This site posed a mixed chemical problem: a binder had to cover aromatic rings, prolines and glycine backbone while accommodating the acidic and basic side chains around them. The target was a Rubellimicrobium protein containing an alkaline proteinase inhibitor/outer membrane lipoprotein Omp19 domain.

Target sequence: MRVAALLLLLATPAMAEVPGGDWIPLGPEEFEALVEGRTLTYAPEGGEVWGVERFEPGRRVTWMRLDGECLKGRWFPDGTSDAPQVCFSYEDGSGPFCFLFYRDGEAILSTALDGSDPELSTDAAPDLAGLSCDWLGA

Starting 72-residue minibinder: MDKNLTAEEFQEEARKLFKQYNSKDKKEKKEAAEKLKQLIEIFEGNEDLMKNKDARDKYEGIEFVVEVYARQ

Modelled complex:
């Protein structure tokens, strides 16, 4: 009879999914210190940059999609210590969109809350870092 | 809505309302925005919430979302 084996299989632990490697979850203070003043690209691993986010003082952001969308917004922490969630809301009414953030030194990884859709963020090249929504429409 | 929320309950209610706010249904979005305004009032009337850093961080997000909604 295999009842004991079935009970062990039914008792599998529910584990939070994290990216592989040495990625360390970012709490809100660590995230703020790591990103403020930077302009970060967003790209799927091995993929192309599709957007750029400038992190400004006061938890303000300017998000610039390469397909022409340009949005000002804010980020704010979710406030839980067990899952370092950061949410973004934009002045067009979109959001809040919430993500998990991780670091490995200066490198930044983000995922959806279920651990899917990993994106790597690096400092934008100077020509992308100079983009500004303010000069497009004033 | 219960005015005696703990900081954890306040944050969890806000998470539920953010999910409702992101619905494709305009009526659900409006309902969520109205309830988020109630959460603002609860926070501003509750000294224990105002002293809690995590609740304050959540409040700042709520306030921005409601402000943006009102400007539509």
């Amino acid at each position: 009879m295999r009842v004991a084996a079935l009970l062990l299989l039914l008792a599998t632990p529910a584990m939070a999914e994290v990216p592989g490697g040495d990625w360390i979850p970012l709490g809100p203070e660590e995230f703020e210190a790591l990103v403020e003043g930077r302009t970060l690209t967003y790209a799927p691993e091995g993929g192309e940059v599709w957007g750029v986010e400038r992190f400004e003082p006061g938890r303000r952001v300017t998000w610039m999609r390469l397909d022409g969308e340009c949005l000002k917004g804010r980020w704010f922490p979710d406030g839980t210590s067990d899952a370092p969630q950061v949410c973004f809301s934009y002045e067009d009414g979109s959001g809040p969109f919430c993500f998990l953030f991780y670091r490995d030194g200066e490198a930044i990884l983000s995922t959806a809350l279920d651990g899917s859709d990993p994106e790597l963020s690096t400092d934008a090249a100077p020509d992308l870092a100079g983009l500004s929504c303010d000069w497009l429409g004033a | 809505m219960d005015k005696n929320l703990t900081a954890e309950e306040f944050q969890e209610e806000a998470r539920k309302l953010f999910k409702q706010y992101n619905s494709k249904d305009k009526k659900e979005k409006k309902e969520a925005a109205e309830k988020l305004k109630q959460l603002i009032e609860i926070f501003e009337g509750n000294e224990d919430l105002m002293k809690n850093k995590d609740a304050r961080d959540k409040y700042e997000g709520i306030e921005f979302v409601v402000e943006v909604y009102a400007r539509q």

Structures and outcomes alike were computed predictions, not measurements. Each trial changed the parent, meaning the best design so far. Residues belong to the binder unless marked as the target's.

## Trial 1

p.Lys29Thr, p.Asp57Trp and p.Phe64Lys came together. Lys29 had hydrogen-bonded to the backbone of target Gly93, Asp57 had formed a salt bridge with target Arg59, and Phe64 had covered target Gly73, Arg74, Ser89, Tyr90 and Glu91. Predicted binding was far weaker, and the parent stayed. No reliable pose emerged, and any of the three changes could have been responsible.

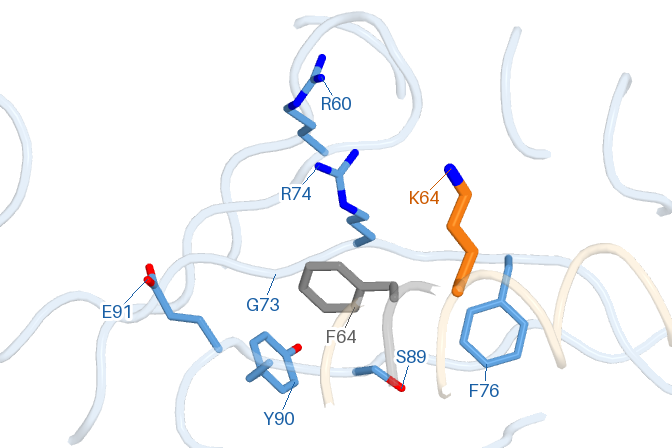
p.Phe64Lys (old side chain gray, new orange) is shown with target Arg60, Gly73, Arg74, Phe76, Ser89, Tyr90 and Glu91 (blue). Dashes in these pictures mark polar contacts in a single prediction; the text counts only contacts that most of the models share.

## Trial 2

p.Tyr21Trp enlarged a helix 1 ring that had only grazed target Gly93, Gly95 and Pro96. Predicted binding was stronger, making this the new parent. Trp21 lay against target Gly93 and hydrogen-bonded to its backbone, while Asn22 gained a hydrogen bond to the backbone of target Gly95. The larger indole probably reached this loop better.

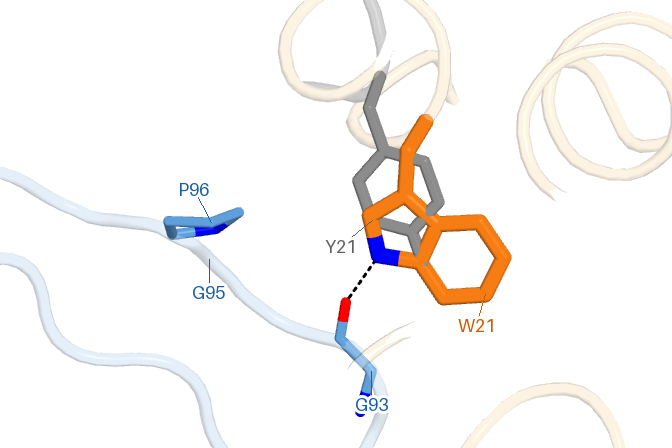
p.Tyr21Trp is shown with target Gly93, Gly95 and Pro96.

## Trial 3

p.Lys19Ala and p.Lys27Ala removed charges from helices 1 and 2, where neither lysine had steadily touched the target. The pair weakened predicted binding and was dropped. The alanines made no lasting contact either, leaving the result unexplained.

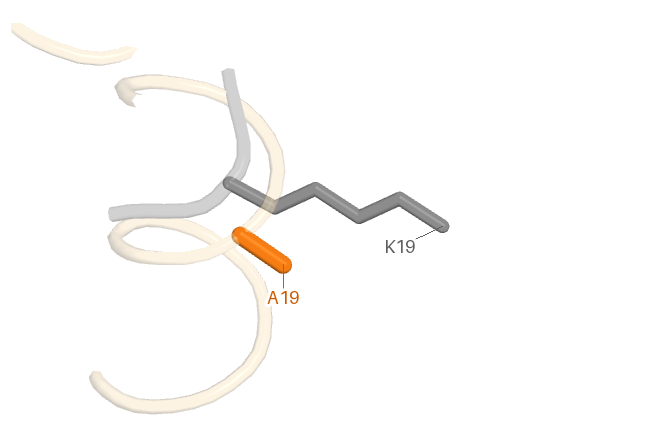
p.Lys19Ala appears with no target residue close enough to draw.

## Trial 4

p.Gln11Leu replaced a helix 1 amide that had brushed target Asp78, Gly79 and Thr80. Predicted binding became much weaker, so the parent remained. Leu11 had no stable contact, and Arg15 lost its salt bridge to target Asp78. That loss may have mattered in this parent, though it hardly explained so large an effect.

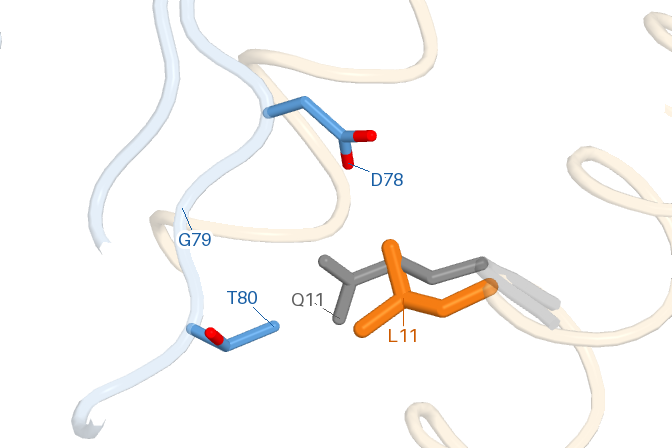
p.Gln11Leu is drawn with target Asp78, Gly79 and Thr80.

## Trial 5

p.Lys58Arg altered a helix 4 residue that had formed a salt bridge with target Asp78. The variant was set aside with far weaker predicted binding. Arg58 kept the bridge and also packed against that aspartate, so the contacts did not account for the decline.

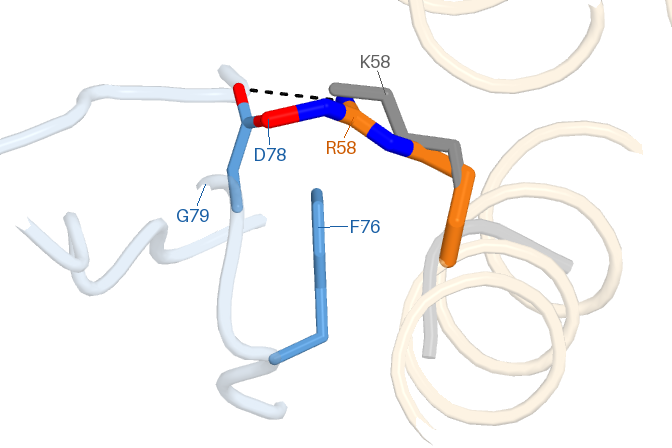
p.Lys58Arg appears beside target Phe76, Asp78 and Gly79.

## Trial 6

p.Lys53Leu, p.Asp57Ser and p.Gly61Ala all fell in helix 4. In this parent Lys53 had scarcely reached target Glu29, Asp57 had engaged target Arg59 and Pro77, and Gly61 had grazed target Phe76. Predicted binding weakened sharply, and none was kept. The binder could not be placed confidently. Losing the charge opposite target Arg59 was one plausible cause.

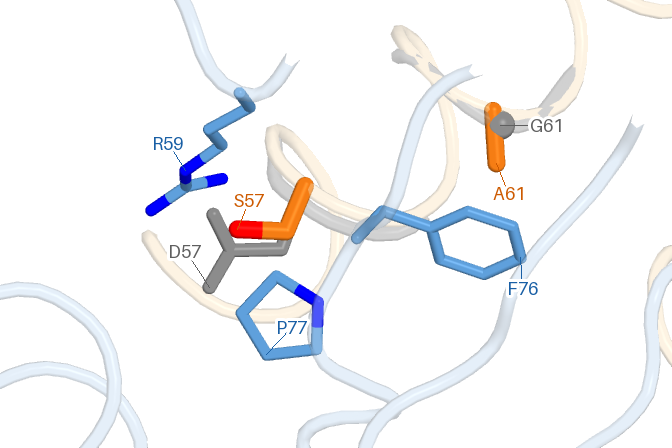
p.Asp57Ser and p.Gly61Ala are overlaid on the parent's pose with target Arg59, Phe76 and Pro77.

## Trial 7

p.Lys53Tyr and p.Gly61Trp replaced residues in light contact with target Glu29 and Phe76 respectively, while p.Arg71Asp replaced a salt-bridge partner of target Glu91. Much weaker predicted binding left the parent in place. The pose was uncertain, but crowding at position 61 or repulsion from target Glu91 could have contributed.

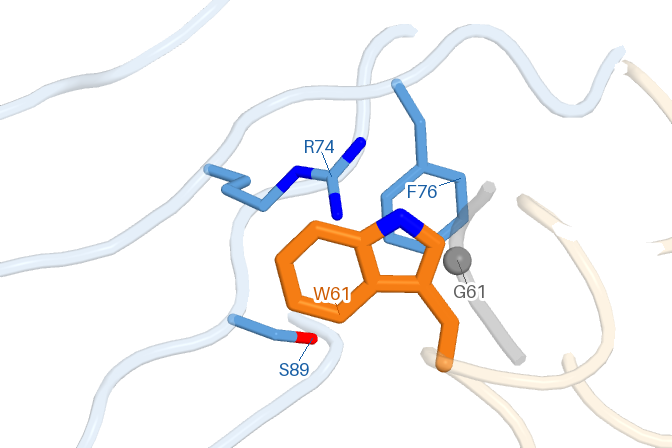
p.Gly61Trp is shown with target Arg74, Phe76 and Ser89.

## Trial 8

p.Lys53Glu reversed the charge of the lysine that had just reached target Glu29. Predicted binding was weaker, and the change was discarded. Glu53 sat near that acidic residue, suggesting repulsion, and Asn22 lost its hydrogen bond to target Gly95.

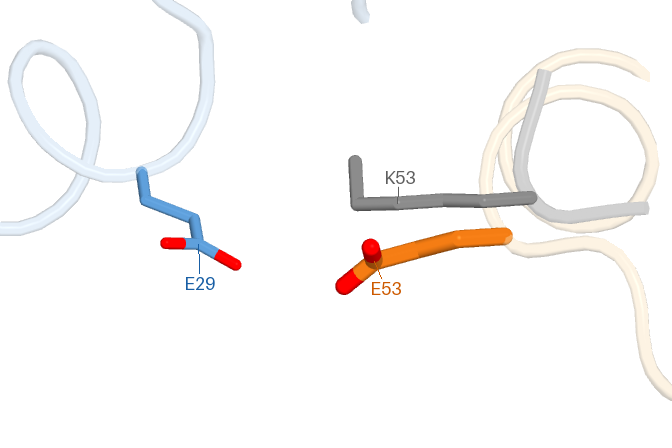
p.Lys53Glu is drawn beside target Glu29.

## Trial 9

This trial combined p.Phe18Leu, p.Asn22Tyr and p.Phe64Gln. Phe18 had rested on target Phe76 and Pro96, Asn22 had bonded to target Gly95, and Phe64 had covered the strands around target Gly73 and Ser89. With far weaker predicted binding, the variant was dropped. It had no dependable pose, perhaps because two packing rings were removed at once.

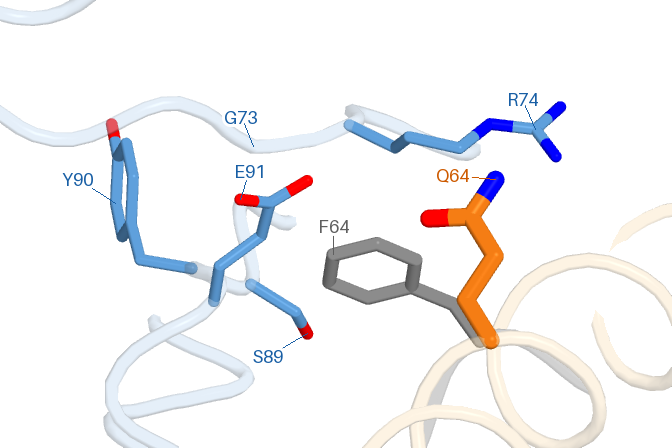
p.Phe64Gln is overlaid on the parent's pose with target Gly73, Arg74, Ser89, Tyr90 and Glu91.

## Trial 10

p.Asn22Gln, p.Asp54Lys and p.Phe64Tyr came together. Asn22 had bonded to target Gly95, Asp54 had rested on target Gly79, and Phe64 had covered the target's strands. Predicted binding was stronger, and all three entered the parent.

Gln22 touched target Gly95 without the hydrogen bond, Lys54 skimmed target Gly79, Thr80 and Ser81, and Tyr64 covered target Gly73, Arg74, Ser89 and Tyr90. Arg15 and Arg71 lost their salt bridges. Tyrosine preserved a ring, and lysine may have suited the acidic loop, but no single change could be credited.

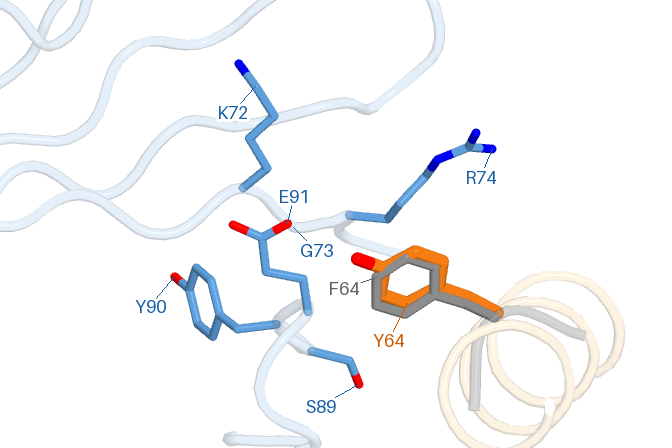
p.Phe64Tyr is shown with target Lys72, Gly73, Arg74, Ser89, Tyr90 and Glu91.

## Trial 11

p.Gln22Met and p.Tyr64Lys replaced the amide against target Gly95 and the ring across the target's strands. Predicted binding proved far weaker, so the parent stood. No trustworthy pose resulted. A flexible, positive lysine was probably a poor substitute for a flat ring beside target Arg74, although methionine could also have contributed.

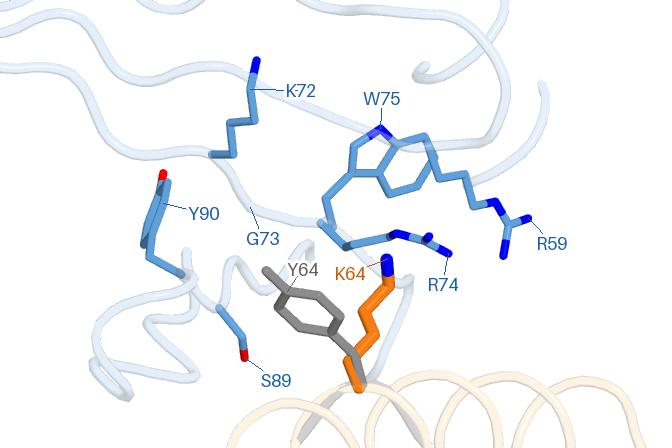
p.Tyr64Lys is overlaid on the parent's pose near target Gly73, Arg74, Ser89 and Tyr90.

## Trial 12

p.Asp57Ser and p.Glu60Tyr replaced acids paired with target Arg59, and p.Val68Thr altered a residue lying against target Glu91. The combination greatly weakened predicted binding and was not retained. Its placement was unresolved, possibly because the target's arginine had lost its charge partners.

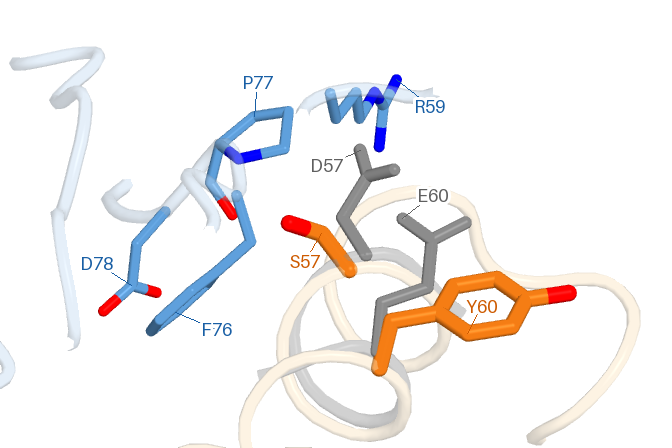
p.Asp57Ser and p.Glu60Tyr are overlaid on the parent's pose with target Arg59, Phe76, Pro77 and Asp78.

## Trial 13

p.Ala32Gly removed a helix 2 methyl group that had made no steady target contact. Predicted binding was weaker, and alanine stayed. Gly32 made no lasting contact either, but its flexibility may have destabilized the helix.

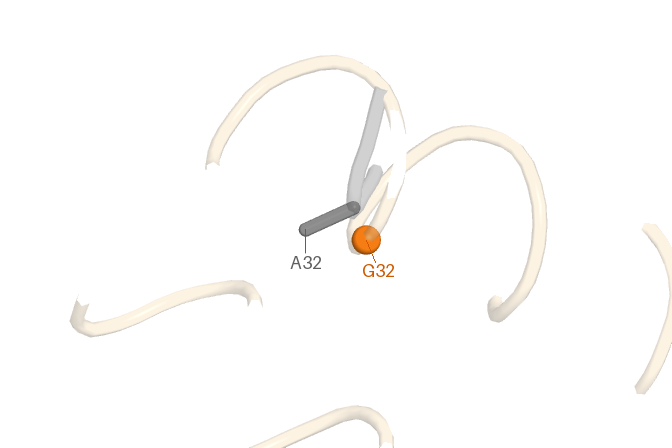
p.Ala32Gly appears with no target residue near enough to draw.

## Trial 14

p.Glu60Ile and p.Tyr64Gly replaced a partner of target Arg59 and the ring over the target's strands. The outcome was much weaker predicted binding, and neither was kept. New contacts could not be assigned reliably. Lost charge pairing, lost packing and a looser helix were all possible causes.

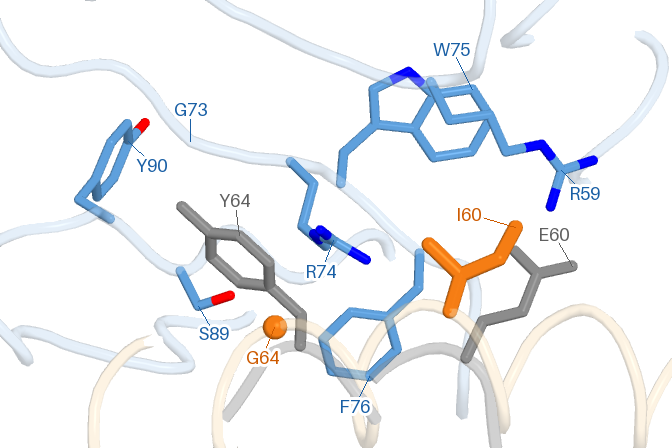
p.Tyr64Gly and p.Glu60Ile appear near target Arg59, Gly73, Arg74, Ser89 and Tyr90.

## Trial 15

p.Trp21Tyr restored the starting residue where tryptophan had bonded to the backbone of target Gly93. Predicted binding weakened, so Trp21 remained. Tyr21 merely brushed target Gly93 and Gly95, although Val65 gained packing against target Pro96. Together with trial 2, this suggested that the indole's reach and hydrogen bond mattered.

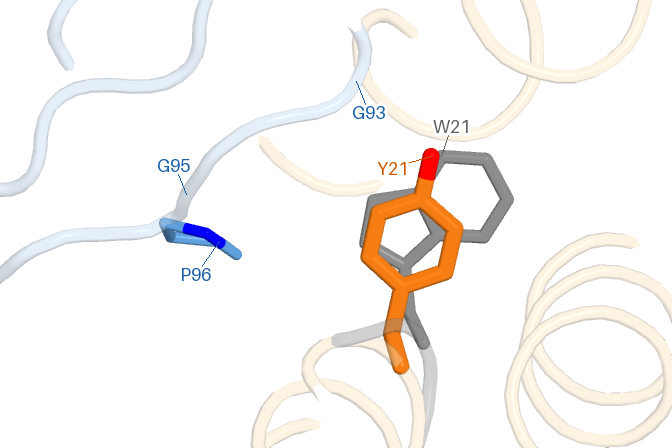
p.Trp21Tyr is shown with target Gly93, Gly95 and Pro96.

## Trial 16

p.Asp57Thr and p.Glu60Gln put neutral polar groups in place of the acids paired with target Arg59. Predicted binding was far weaker, and the acids stayed. The variant lacked a convincing pose, suggesting that polarity could not replace charge at one or both positions.

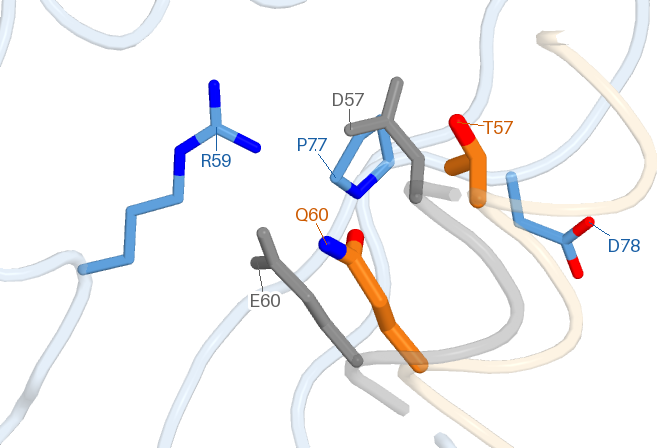
p.Asp57Thr and p.Glu60Gln are drawn with target Arg59, Pro77 and Asp78.

## Trial 17

p.Gln11Tyr and p.Gly61Tyr added rings where Gln11 had skimmed target Asp78 and Gly79 and Gly61 had grazed target Phe76. Both were discarded after predicted binding weakened greatly. The binder's position was uncertain. As in trials 6 and 7, position 61 may have lacked room for a side chain, but it was not changed alone.

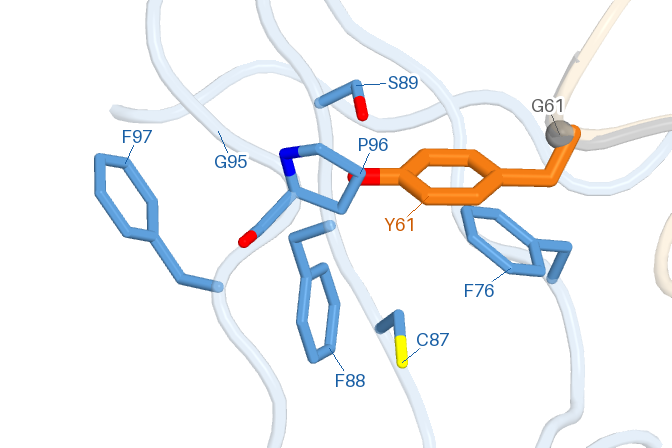
p.Gly61Tyr is overlaid on the parent's pose near target Phe76, Ser89, Pro96 and Phe97.

## Trial 18

p.Lys53Phe and p.Asp57Asn replaced residues that, in this parent, had formed salt bridges with target Glu29 and Arg59 respectively. Far weaker predicted binding left the parent unchanged. No reliable arrangement was found, plausibly because neither replacement carried a complementary charge.

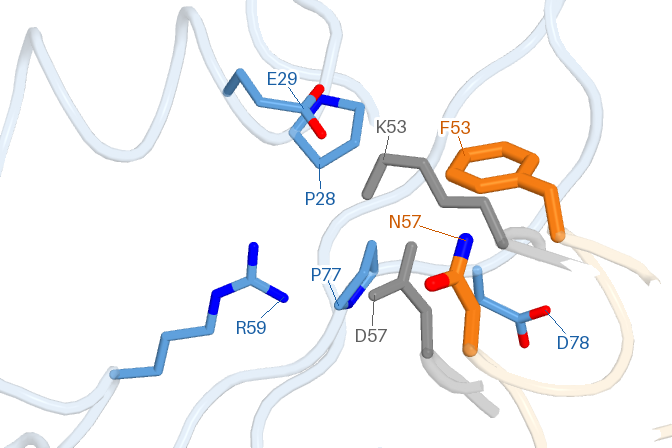
p.Asp57Asn and p.Lys53Phe appear with target Pro28, Glu29, Arg59, Pro77 and Asp78.

## Trial 19

p.Gln11Leu was paired with p.Lys58Met. Gln11 had brushed target Asp78 and Gly79, and Lys58 had packed against target Asp78 and formed a salt bridge with it. Predicted binding was stronger, and both changes were kept.

Leu11 had no steady contact, while Met58 lay against target Phe76 and Asp78. Salt bridges returned between Arg15 and target Asp78 and between Glu60 and target Arg74. Methionine may have supplied nonpolar packing while leaving the aspartate to Arg15. Leu11 alone had been unfavorable in a different parent, so the two contributions could not be separated.

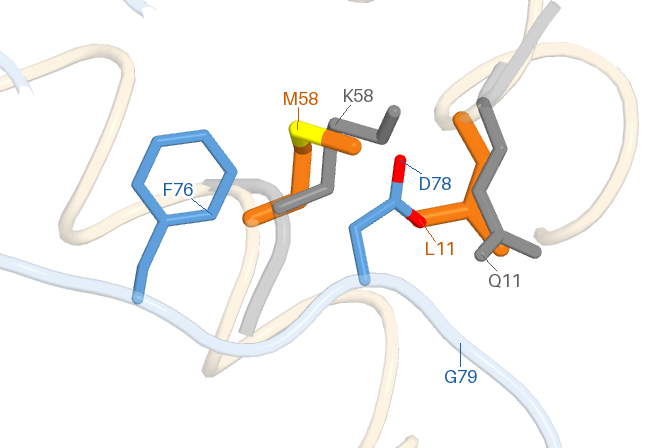
p.Lys58Met and p.Gln11Leu are shown with target Phe76, Asp78 and Gly79.

## What the predictions favored

The best design came from trial 19 and carried p.Gln11Leu, p.Tyr21Trp, p.Asn22Gln, p.Asp54Lys, p.Lys58Met and p.Phe64Tyr. Its predicted binding was far stronger than the starting design's, and its interface was confidently modelled.

Final sequence: MDKNLTAEEFLEEARKLFKQWQSKDKKEKKEAAEKLKQLIEIFEGNEDLMKNKKARDMYEGIEYVVEVYARQ

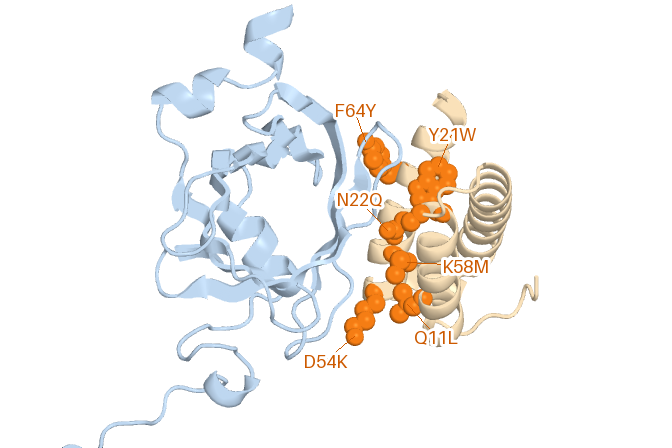
The final complex shows the target in pale blue and the binder in pale orange, with side chains that differ from the start as orange spheres.

On helix 1, the predictions favored tryptophan at position 21, bonding to the backbone of target Gly93, a preference tested alone in both directions. Around it, Phe18 covered target Phe76 and Pro96, the Gln22 amide bonded to the backbone of target Pro96, and Arg15 paired with target Asp78.

On helix 4, they favored an aromatic ring at position 64, where the final tyrosine covered the strands and hydrogen-bonded to the backbone of target Lys72 and Glu91. Acids at 57 and 60 met target Arg59, with Glu60 also reaching target Arg74, and positive Lys53 faced target Glu29. Met58 and Val68 supplied packing.

Single changes argued against glutamate at 53, arginine at 58 and glycine at 32. On the less direct evidence of combined changes, the predictions also disfavored stripping the lysines at 19 and 27, neutralizing 57 or 60, enlarging Gly61 and removing the ring at 64.